# Mutations at the interface of an antibody Fv with a MoaD/ThiS family protein

The target is a MoaD/ThiS family protein from Bacillaceae, possibly a single domain of it.

Target sequence: MANYLKQENQLIVWPVLKEVTENDLFQGSIGLRARYDMTNKELLGSCLDAWKADKEKNYRLFLIRADGQVEISLNGTVKEAGIRNGDYLEIVVA

Starting Fv: VH: QVQLVQSGAEVKKPGASVKVSCKAFGYTFTHYPIHWVRQAPGQGLEWVGWIYPYNGYARYAQKFQGRVTMTRDTSISTAYMELSRLRSDDTAVYYCAREALIRFKFTASWGQGTMVTVSS VL: DIQMTQSPSSVSASVGDRVTIACQASQYILNVLNWYQQRPGKAPQLLIYKATSLASGVPSRFSGSGSGTDFTLTINSLQPEDFATYYCQQLVELPLTFGGGTKLEIK

Modelled complex:
């Protein structure tokens, strides 16, 4: 399958792992490539791998925008959650 | 007022190693990656690698894999880059940088650079 | 690895001119691209982030545009302090590669 068709299923997000910051959002210097068709649980796993975070902990995932935040269900897909290219995601230990 | 202060210039012979330090001020050192970027005389910028000071996790560009080691000492807010088996084409200014996206704004602070000269 | 190709490699211009510098990524990077200015003998300084957003303190004569793979830095009404080398950098995947640079010289 041609690469350009896969690009339409791809997005880049900016994950933040709250555990490593006290009162401020930690932001890495890189975006994370993801797919609209992956589950939010798979997305969370990819984000945790980026920092080698402890995958045995329970985490919650939030979509962060200038006007507020929304908790993302881990059972749905990235597309279904309304996560878009360039979105900021916050990951918090449950 | 984030500031990164690097160690002084080094002159080395081929086959030696060099260890450059980068001391951080004005922010919580463990919260952000430190990048290392080099620039040979008259040439462009080349990313060497990064270290995440919280856990010491480091990633290197493939061409430096096996010759570069990035470490840190969190007690003195200092990152280190060690490059071994030096060659003349390792002659460059080596920069450390903290690049971070904080509250939707990207910020970047660069050290002053450390000239490493490799000559016989 | 994502390759970043800048063009031109150098440009001669006069104070007051408008200059455009191009940067192309070998893969889709959305807008995850920074522009840096490096004056001779100095460390690079952040100019533009996320392709179009000006860093703090950067004059409005600088602007960035583009998304996906093709990006442009524009300098309107060049000033003497703008004669420097400019680099793009992608921040999507390690290694965080730079373009080859564009040297802007006084005509």
């Amino acid at each position: 399958m041609a690469n350009y068709l896969k690009q339409e299923n791809q997005l880049i997000v900016w994950p933040v792992l709250k555990e490593v910051t006290e009162n401020d959002l930690f932001q890495g210097s890189i975006g994370l490539r993801a797919r609209y068709d992956m589950t939010n649980k798979e997305l969370l796993g990819s984000c945790l791998d980026a920092w080698k975070a402890d995958k045995e902990k329970n985490y919650r995932l939030f979509l962060i925008r200038a006007d507020g935040q929304v908790e993302i269900s881990l059972n749905g897909t990235v597309k279904e959650a309304g996560i878009r290219n360039g979105d900021y995601l916050e990951i918090v230990v449950a | 007022q984030v500031q990164l202060v690097q160690s002084g210039a080094e002159v080395k012979k081929p086959g030696a190693s060099v260890k450059v330090s980068c001391k951080a001020f004005g922010y919580t050192f463990t919260h952000y990656p430190i990048h290392w970027v080099r620039q040979a005389p008259g040439q462009g910028l080349e990313w060497v690698g990064w270290i995440y000071p919280y856990n010491g996790y480091a990633r290197y560009a493939q061409k430096f894999q096996g010759r570069v080691t990035m470490t840190r000492d969190t007690s003195i807010s200092t990152a280190y880059m060690e490059l071994s088996r030096l060659r003349s084409d390792d002659t460059a200014v080596y920069y450390c940088a903290r690049e971070a996206l904080i509250r939707f704004k990207f910020t970047a602070s660069w050290g002053q650079g450390t000239m490493v000269t490799v000559s016989s | 690895d994502i390759q970043m190709t800048q063009s031109p490699s150098s440009v001669s211009a006069s104070v007051g001119d408008r200059v455009t510098i191009a940067c192309q990524a070998s893969q889709y990077i959305l807008n995850v691209l920074n522009w840096y200015q490096q004056r001779p003998g100095k460390a690079p300084q952040l100019l533009i982030y996320k392709a179009t957003s000006l860093a703090s303190g950067v004059p409005s004569r600088f602007s960035g545009s583009g998304s996906g793979t093709d990006f442009t830095l524009t300098i309107n009404s060049l000033q003497p302090e703008d004669f420097a080398t400019y680099y793009c950098q992608q921040l999507v995947e390690l290694p965080l590669t730079f373009g080859g640079g564009t040297k802007l010289e006084i005509k």

The site combines target strand residues I12, W14, R33, I64 and Y88 with a loop running from D24 to G31. Residues are numbered sequentially along each chain, not by an antibody convention. All structures and outcomes described here are computed predictions, and none is an experimental measurement. Each candidate is made from, and compared with, the best design so far, called the reference.

## Light-chain contacts and the patch around target W14

The first candidate carries light-chain L96Y, replacing a CDR-L3 leucine that rests against target I30. It is inferior by the score and is not retained. No reliable pose is obtained, but tyrosine may be too large or too polar for the space beside this isoleucine.

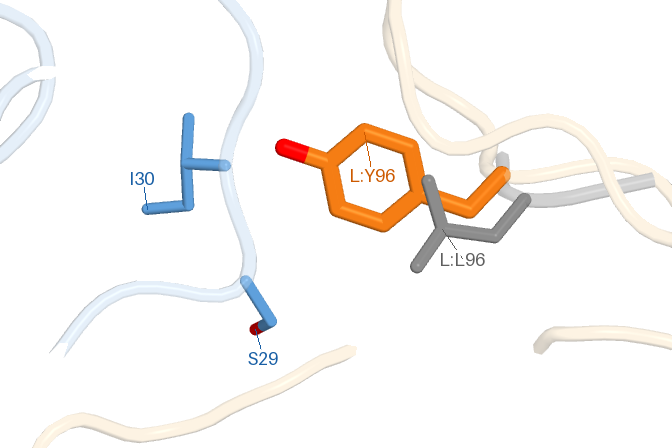
Light-chain L96Y near target S29 and I30, with the old side chain in gray, the new one in orange and target residues in blue. Here and below, any dashes link polar atoms that lie close in one sampled model; the text counts only contacts that most of the models share.

Light-chain L30D alters a CDR-L1 leucine that contacts target I12 and N85. Predicted affinity decreases, and the reference stands. The complex cannot be modelled with confidence; one plausible cost is stripping water from a carboxylate next to the nonpolar target I12.

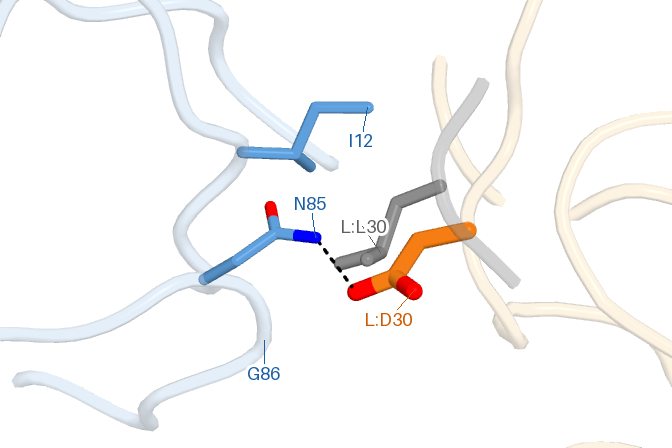
Light-chain L30D with target I12, N85 and G86.

In CDR-H3, heavy-chain L101S replaces a leucine lying against target W14, Q27 and Y88. The result is a large predicted loss, so leucine stays. The new contacts are uncertain, but a small polar serine probably leaves the two aromatic rings poorly covered.

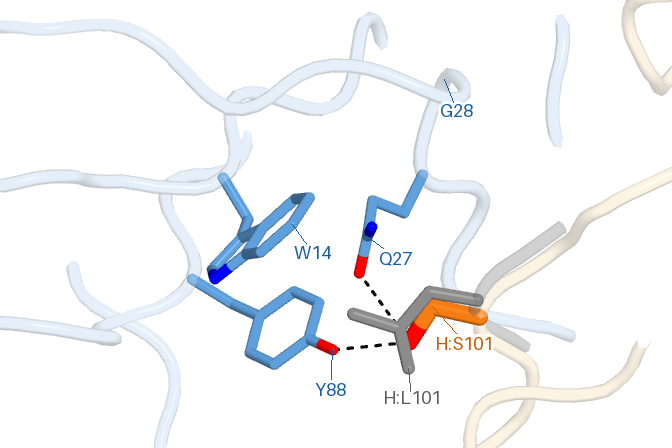
Heavy-chain L101S with target W14, Q27, G28 and Y88.

The next candidate combines heavy-chain N55S and R103T with light-chain I29F. In the reference, the asparagine hydrogen-bonds to the backbone of target W51, the arginine forms a salt bridge with target D24, and the isoleucine only grazes target I12. The combination is predicted to diminish binding sharply and is discarded. It yields no dependable pose. Lost polar contacts or crowding by the phenylalanine could be responsible, and no single mutation can be blamed.

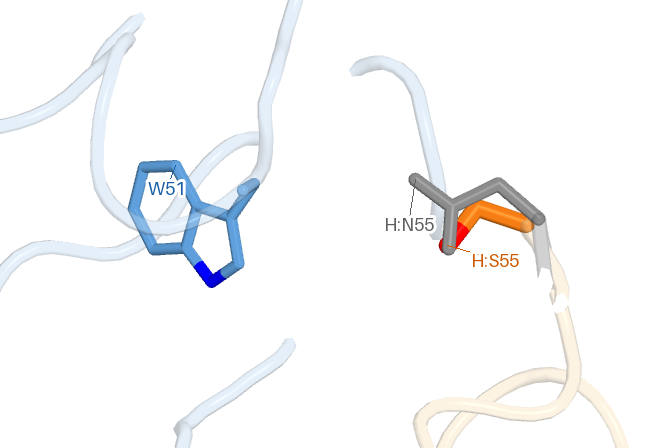
Heavy-chain N55S beside target W51, with the candidate superimposed on the reference pose.

Heavy-chain L101V returns to the leucine that contacts target W14, Q27 and Y88. This mutation is predicted to be strongly deleterious and is not kept. Its pose is unresolved. Because valine is also nonpolar, hydrophobicity alone appears insufficient: the shorter, β-branched side chain may not reach the aromatic surface.

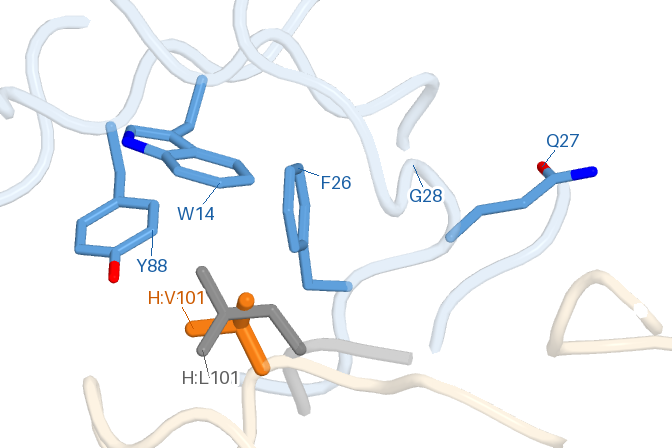
Heavy-chain L101V with target W14, F26, Q27 and Y88.

Heavy-chain L101F places an aromatic ring at the same position. It is predicted to be neutral, and the reference keeps leucine. Phenylalanine maintains contact with target W14 and Y88 but not Q27, while light-chain L91 loses contact with target S29. Together, the three substitutions suggest a need for a hydrophobic side chain with at least the reach of leucine.

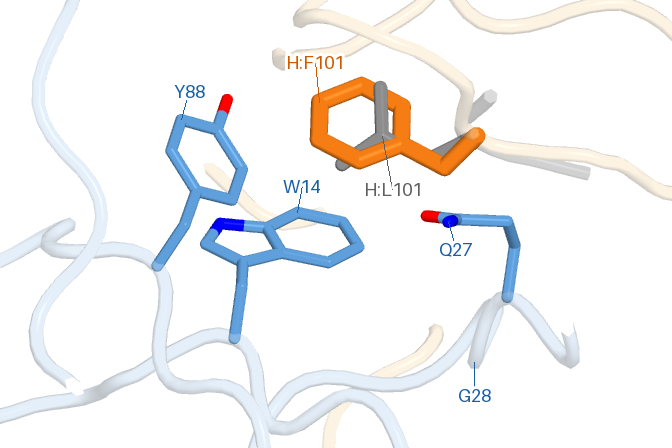
Heavy-chain L101F with target W14, Q27, G28 and Y88.

## Contacts around target V20, S29 and I64

Heavy-chain Y54R replaces a CDR-H2 tyrosine that sits against target V20. Predicted affinity is essentially unchanged, and the mutation is not adopted. Arginine forms salt bridges with target E19 and D24 but also approaches the positively charged target K57. Heavy-chain H31 and Y57 gain contacts, whereas light-chain L91 loses target S29. Repulsion and the cost of desolvating charges may offset the new ion pairs.

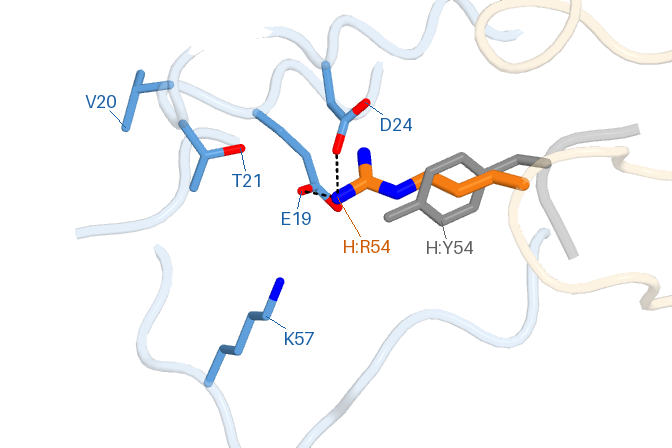
Heavy-chain Y54R with target E19, V20, D24 and K57.

Light-chain L91M changes a residue that touches target S29 and shares a backbone-to-backbone hydrogen bond with target G31. The candidate is level with the reference, which is retained. Methionine preserves the hydrogen bond but loses the contact with target S29, and heavy-chain Y57 now meets target W51. The tolerance plausibly reflects a main-chain interaction that either residue can supply.

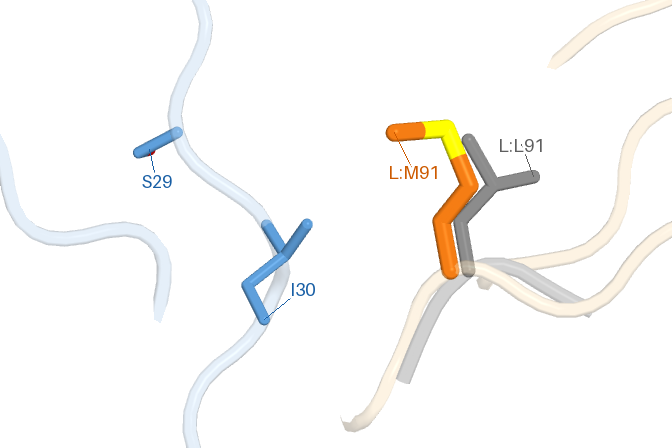
Light-chain L91M with target S29 and I30.

Heavy-chain E99G removes a CDR-H3 side chain that makes only marginal contact with target S29. The mutation is predicted to be deleterious and is dropped. No trustworthy pose emerges, and the slight original contact does not explain the result. Glycine may loosen the loop or remove its internal support.

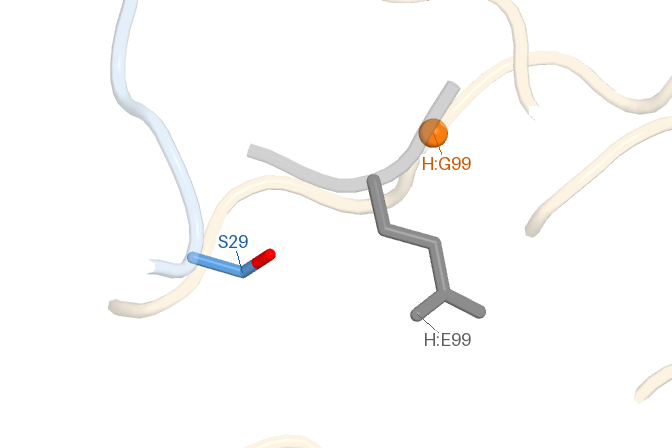
Heavy-chain E99G beside target S29.

Heavy-chain F104Y adds a hydroxyl to a ring that lies on target I64 and Y88. There is no clear predicted gain or loss, so phenylalanine remains. Tyrosine keeps both contacts and hydrogen-bonds to target E90. Elsewhere, heavy-chain Y57 gains target W51, while heavy-chain Y54 loses target V20 and light-chain L91 loses target S29. The added hydrogen bond may do little more than replace bonds to water.

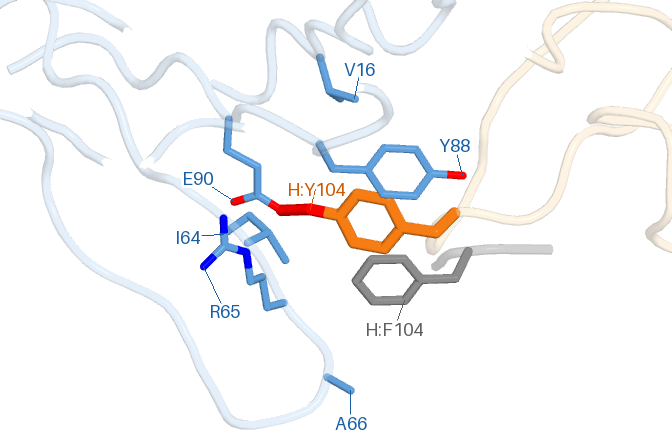
Heavy-chain F104Y with target I64, Y88, E90 and neighboring residues.

## The light chain against target I12, W14 and R33

Light-chain E93D shortens the acidic side chain that forms a salt bridge with target R33. The candidate is superior by the score and becomes the reference. Aspartate retains the bridge and also lies against the arginine, suggesting a snugger ion pair with less flexibility to lose. Heavy-chain Y57 gains contact with target W51, but this also occurs in neutral candidates and is unlikely to explain the gain alone.

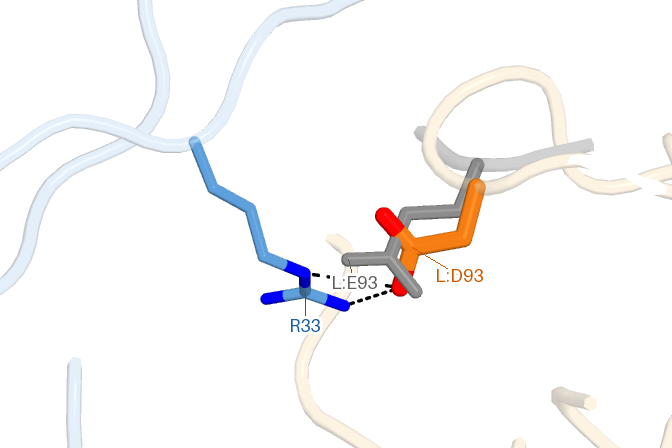
Light-chain E93D beside target R33.

On this background, light-chain V32F enlarges a CDR-L1 residue that contacts target W14. Predicted affinity increases, and the mutation is carried forward with light-chain E93D. The ring spans target I12, V13, W14 and G31, while light-chain L30 gives up its contact with target I12. Phenylalanine probably fills space along the strand that valine leaves open.

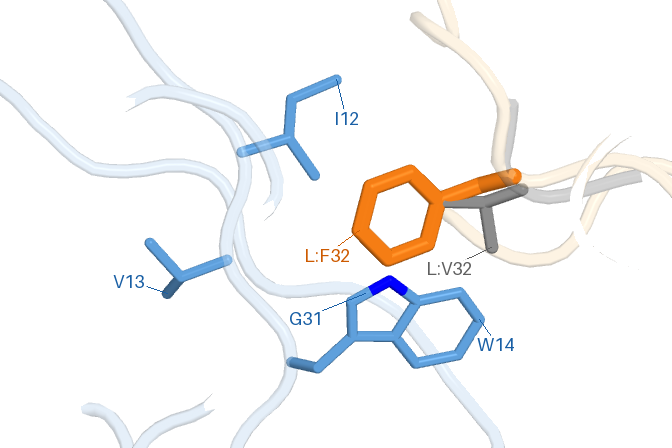
Light-chain V32F with target I12, V13, W14 and G31.

Light-chain V92D replaces a valine resting on target I12 and R33. Predicted affinity decreases steeply, and valine is kept. The candidate has no well-defined pose. Despite the nearby arginine, the cost of burying a charge against target I12 likely outweighs any electrostatic attraction.

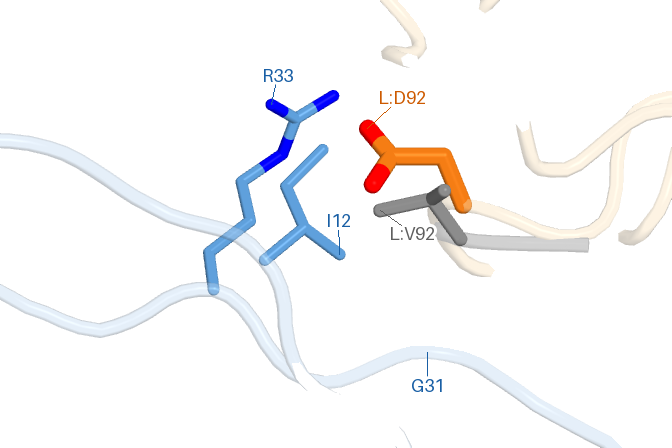
Light-chain V92D with target I12, G31 and R33, with the candidate superimposed on the reference pose.

## Heavy-chain loops and light-chain contacts with target N85 and R33

Heavy-chain E99N, I102V and F106Y are introduced together in CDR-H3. Beforehand, the glutamate brushes target S29, the isoleucine contacts target Q27, and the phenylalanine lightly touches target W14 and S29. The set is predicted to be neutral and is not carried forward. Tyrosine sits more fully on target W14 and S29, valine only skims target Y88, and asparagine remains marginal at target S29. Heavy-chain R103 also comes near the like-charged target K18. Small gains and losses may cancel, although the individual effects cannot be separated.

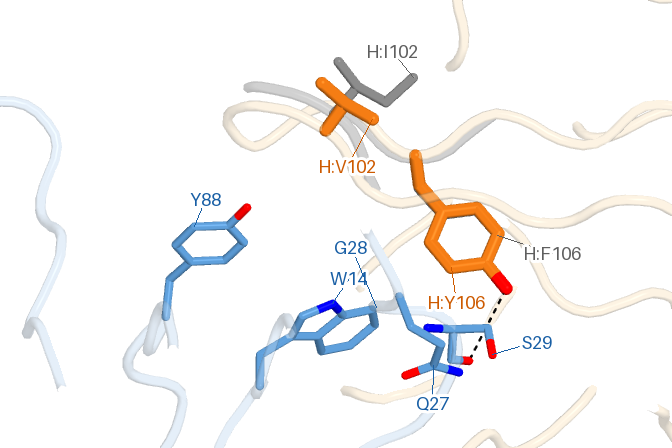
Heavy-chain F106Y and I102V with target W14, Q27, S29 and Y88.

Another candidate combines heavy-chain Y52F and K105E with light-chain L30A. In the reference, the tyrosine contacts target F26 and W51, the lysine has no persistent target contact, and the leucine touches target N85. The combination is predicted to boost binding, and all three mutations enter the reference.

The new phenylalanine only grazes target F26 and W51, the glutamate likewise has no stable partner on the target, and alanine still meets target N85. Heavy-chain R103 gains contact with target I64 and a hydrogen bond to target Q69, though it nears target K18. Target Y88 loses its contact with heavy-chain F104 and its hydrogen bond to light-chain K50. Contacts at the mutated positions do not explain the gain. A shift in CDR-H3 may contribute, but no single mutation can be credited.

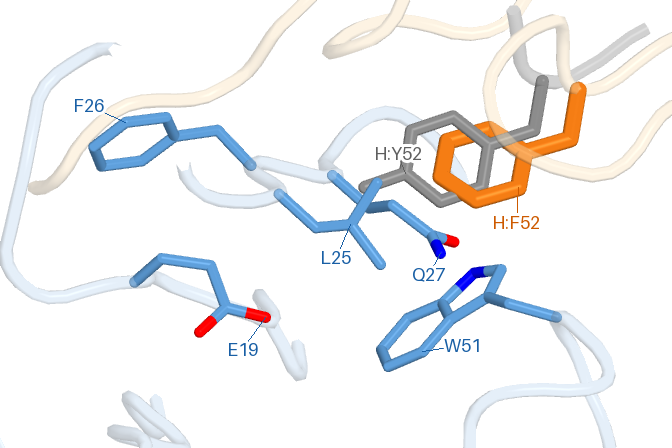
Heavy-chain Y52F with target F26, W51 and neighboring residues.

Light-chain D93I replaces the aspartate that lies against target R33 and pairs with its charge. The candidate is far inferior by the score, so aspartate stays. Isoleucine makes only glancing contact with the arginine and cannot form a salt bridge. With both glutamate and aspartate accommodated here, negative charge appears to be the important property.

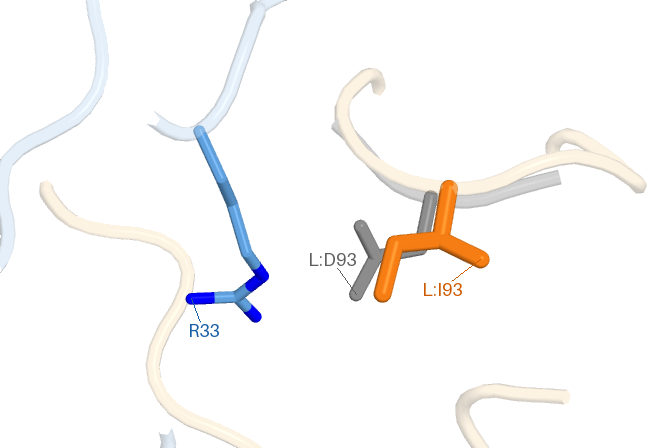
Light-chain D93I beside target R33.

## The interface as a whole

The best design carries heavy-chain Y52F and K105E with light-chain L30A, V32F and E93D. It is far superior to the starting Fv by the score, and its interface is predicted with moderate confidence.

Final Fv: VH: QVQLVQSGAEVKKPGASVKVSCKAFGYTFTHYPIHWVRQAPGQGLEWVGWIFPYNGYARYAQKFQGRVTMTRDTSISTAYMELSRLRSDDTAVYYCAREALIRFEFTASWGQGTMVTVSS VL: DIQMTQSPSSVSASVGDRVTIACQASQYIANFLNWYQQRPGKAPQLLIYKATSLASGVPSRFSGSGSGTDFTLTINSLQPEDFATYYCQQLVDLPLTFGGGTKLEIK

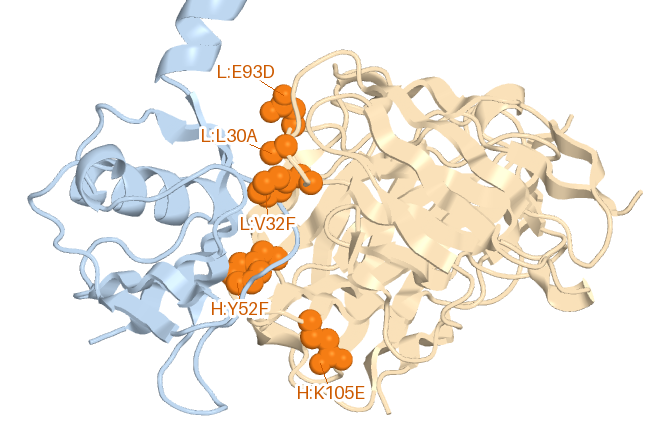
The final complex, with the target in pale blue, the binder in pale orange and side chains that differ from the start as orange spheres.

The predictions favor broad nonpolar coverage of target I12, W14 and Y88. This means leucine or phenylalanine at heavy-chain 101, phenylalanine at light-chain 32 and a nonpolar residue such as valine at light-chain 92. Beside this patch, they favor an acid at light-chain 93, preferably aspartate, paired with target R33. Light-chain 91 accepts leucine or methionine, both of which keep the backbone hydrogen bond to target G31, and light-chain 30 accommodates alanine in the final combination.

The predictions disfavor aspartate at light-chain 30 or 92, short side chains at heavy-chain 101, tyrosine in place of leucine at light-chain 96, glycine at heavy-chain 99 and removal of the charge facing target R33. Additional polar contacts from heavy-chain 54 or 104 bring no clear predicted benefit.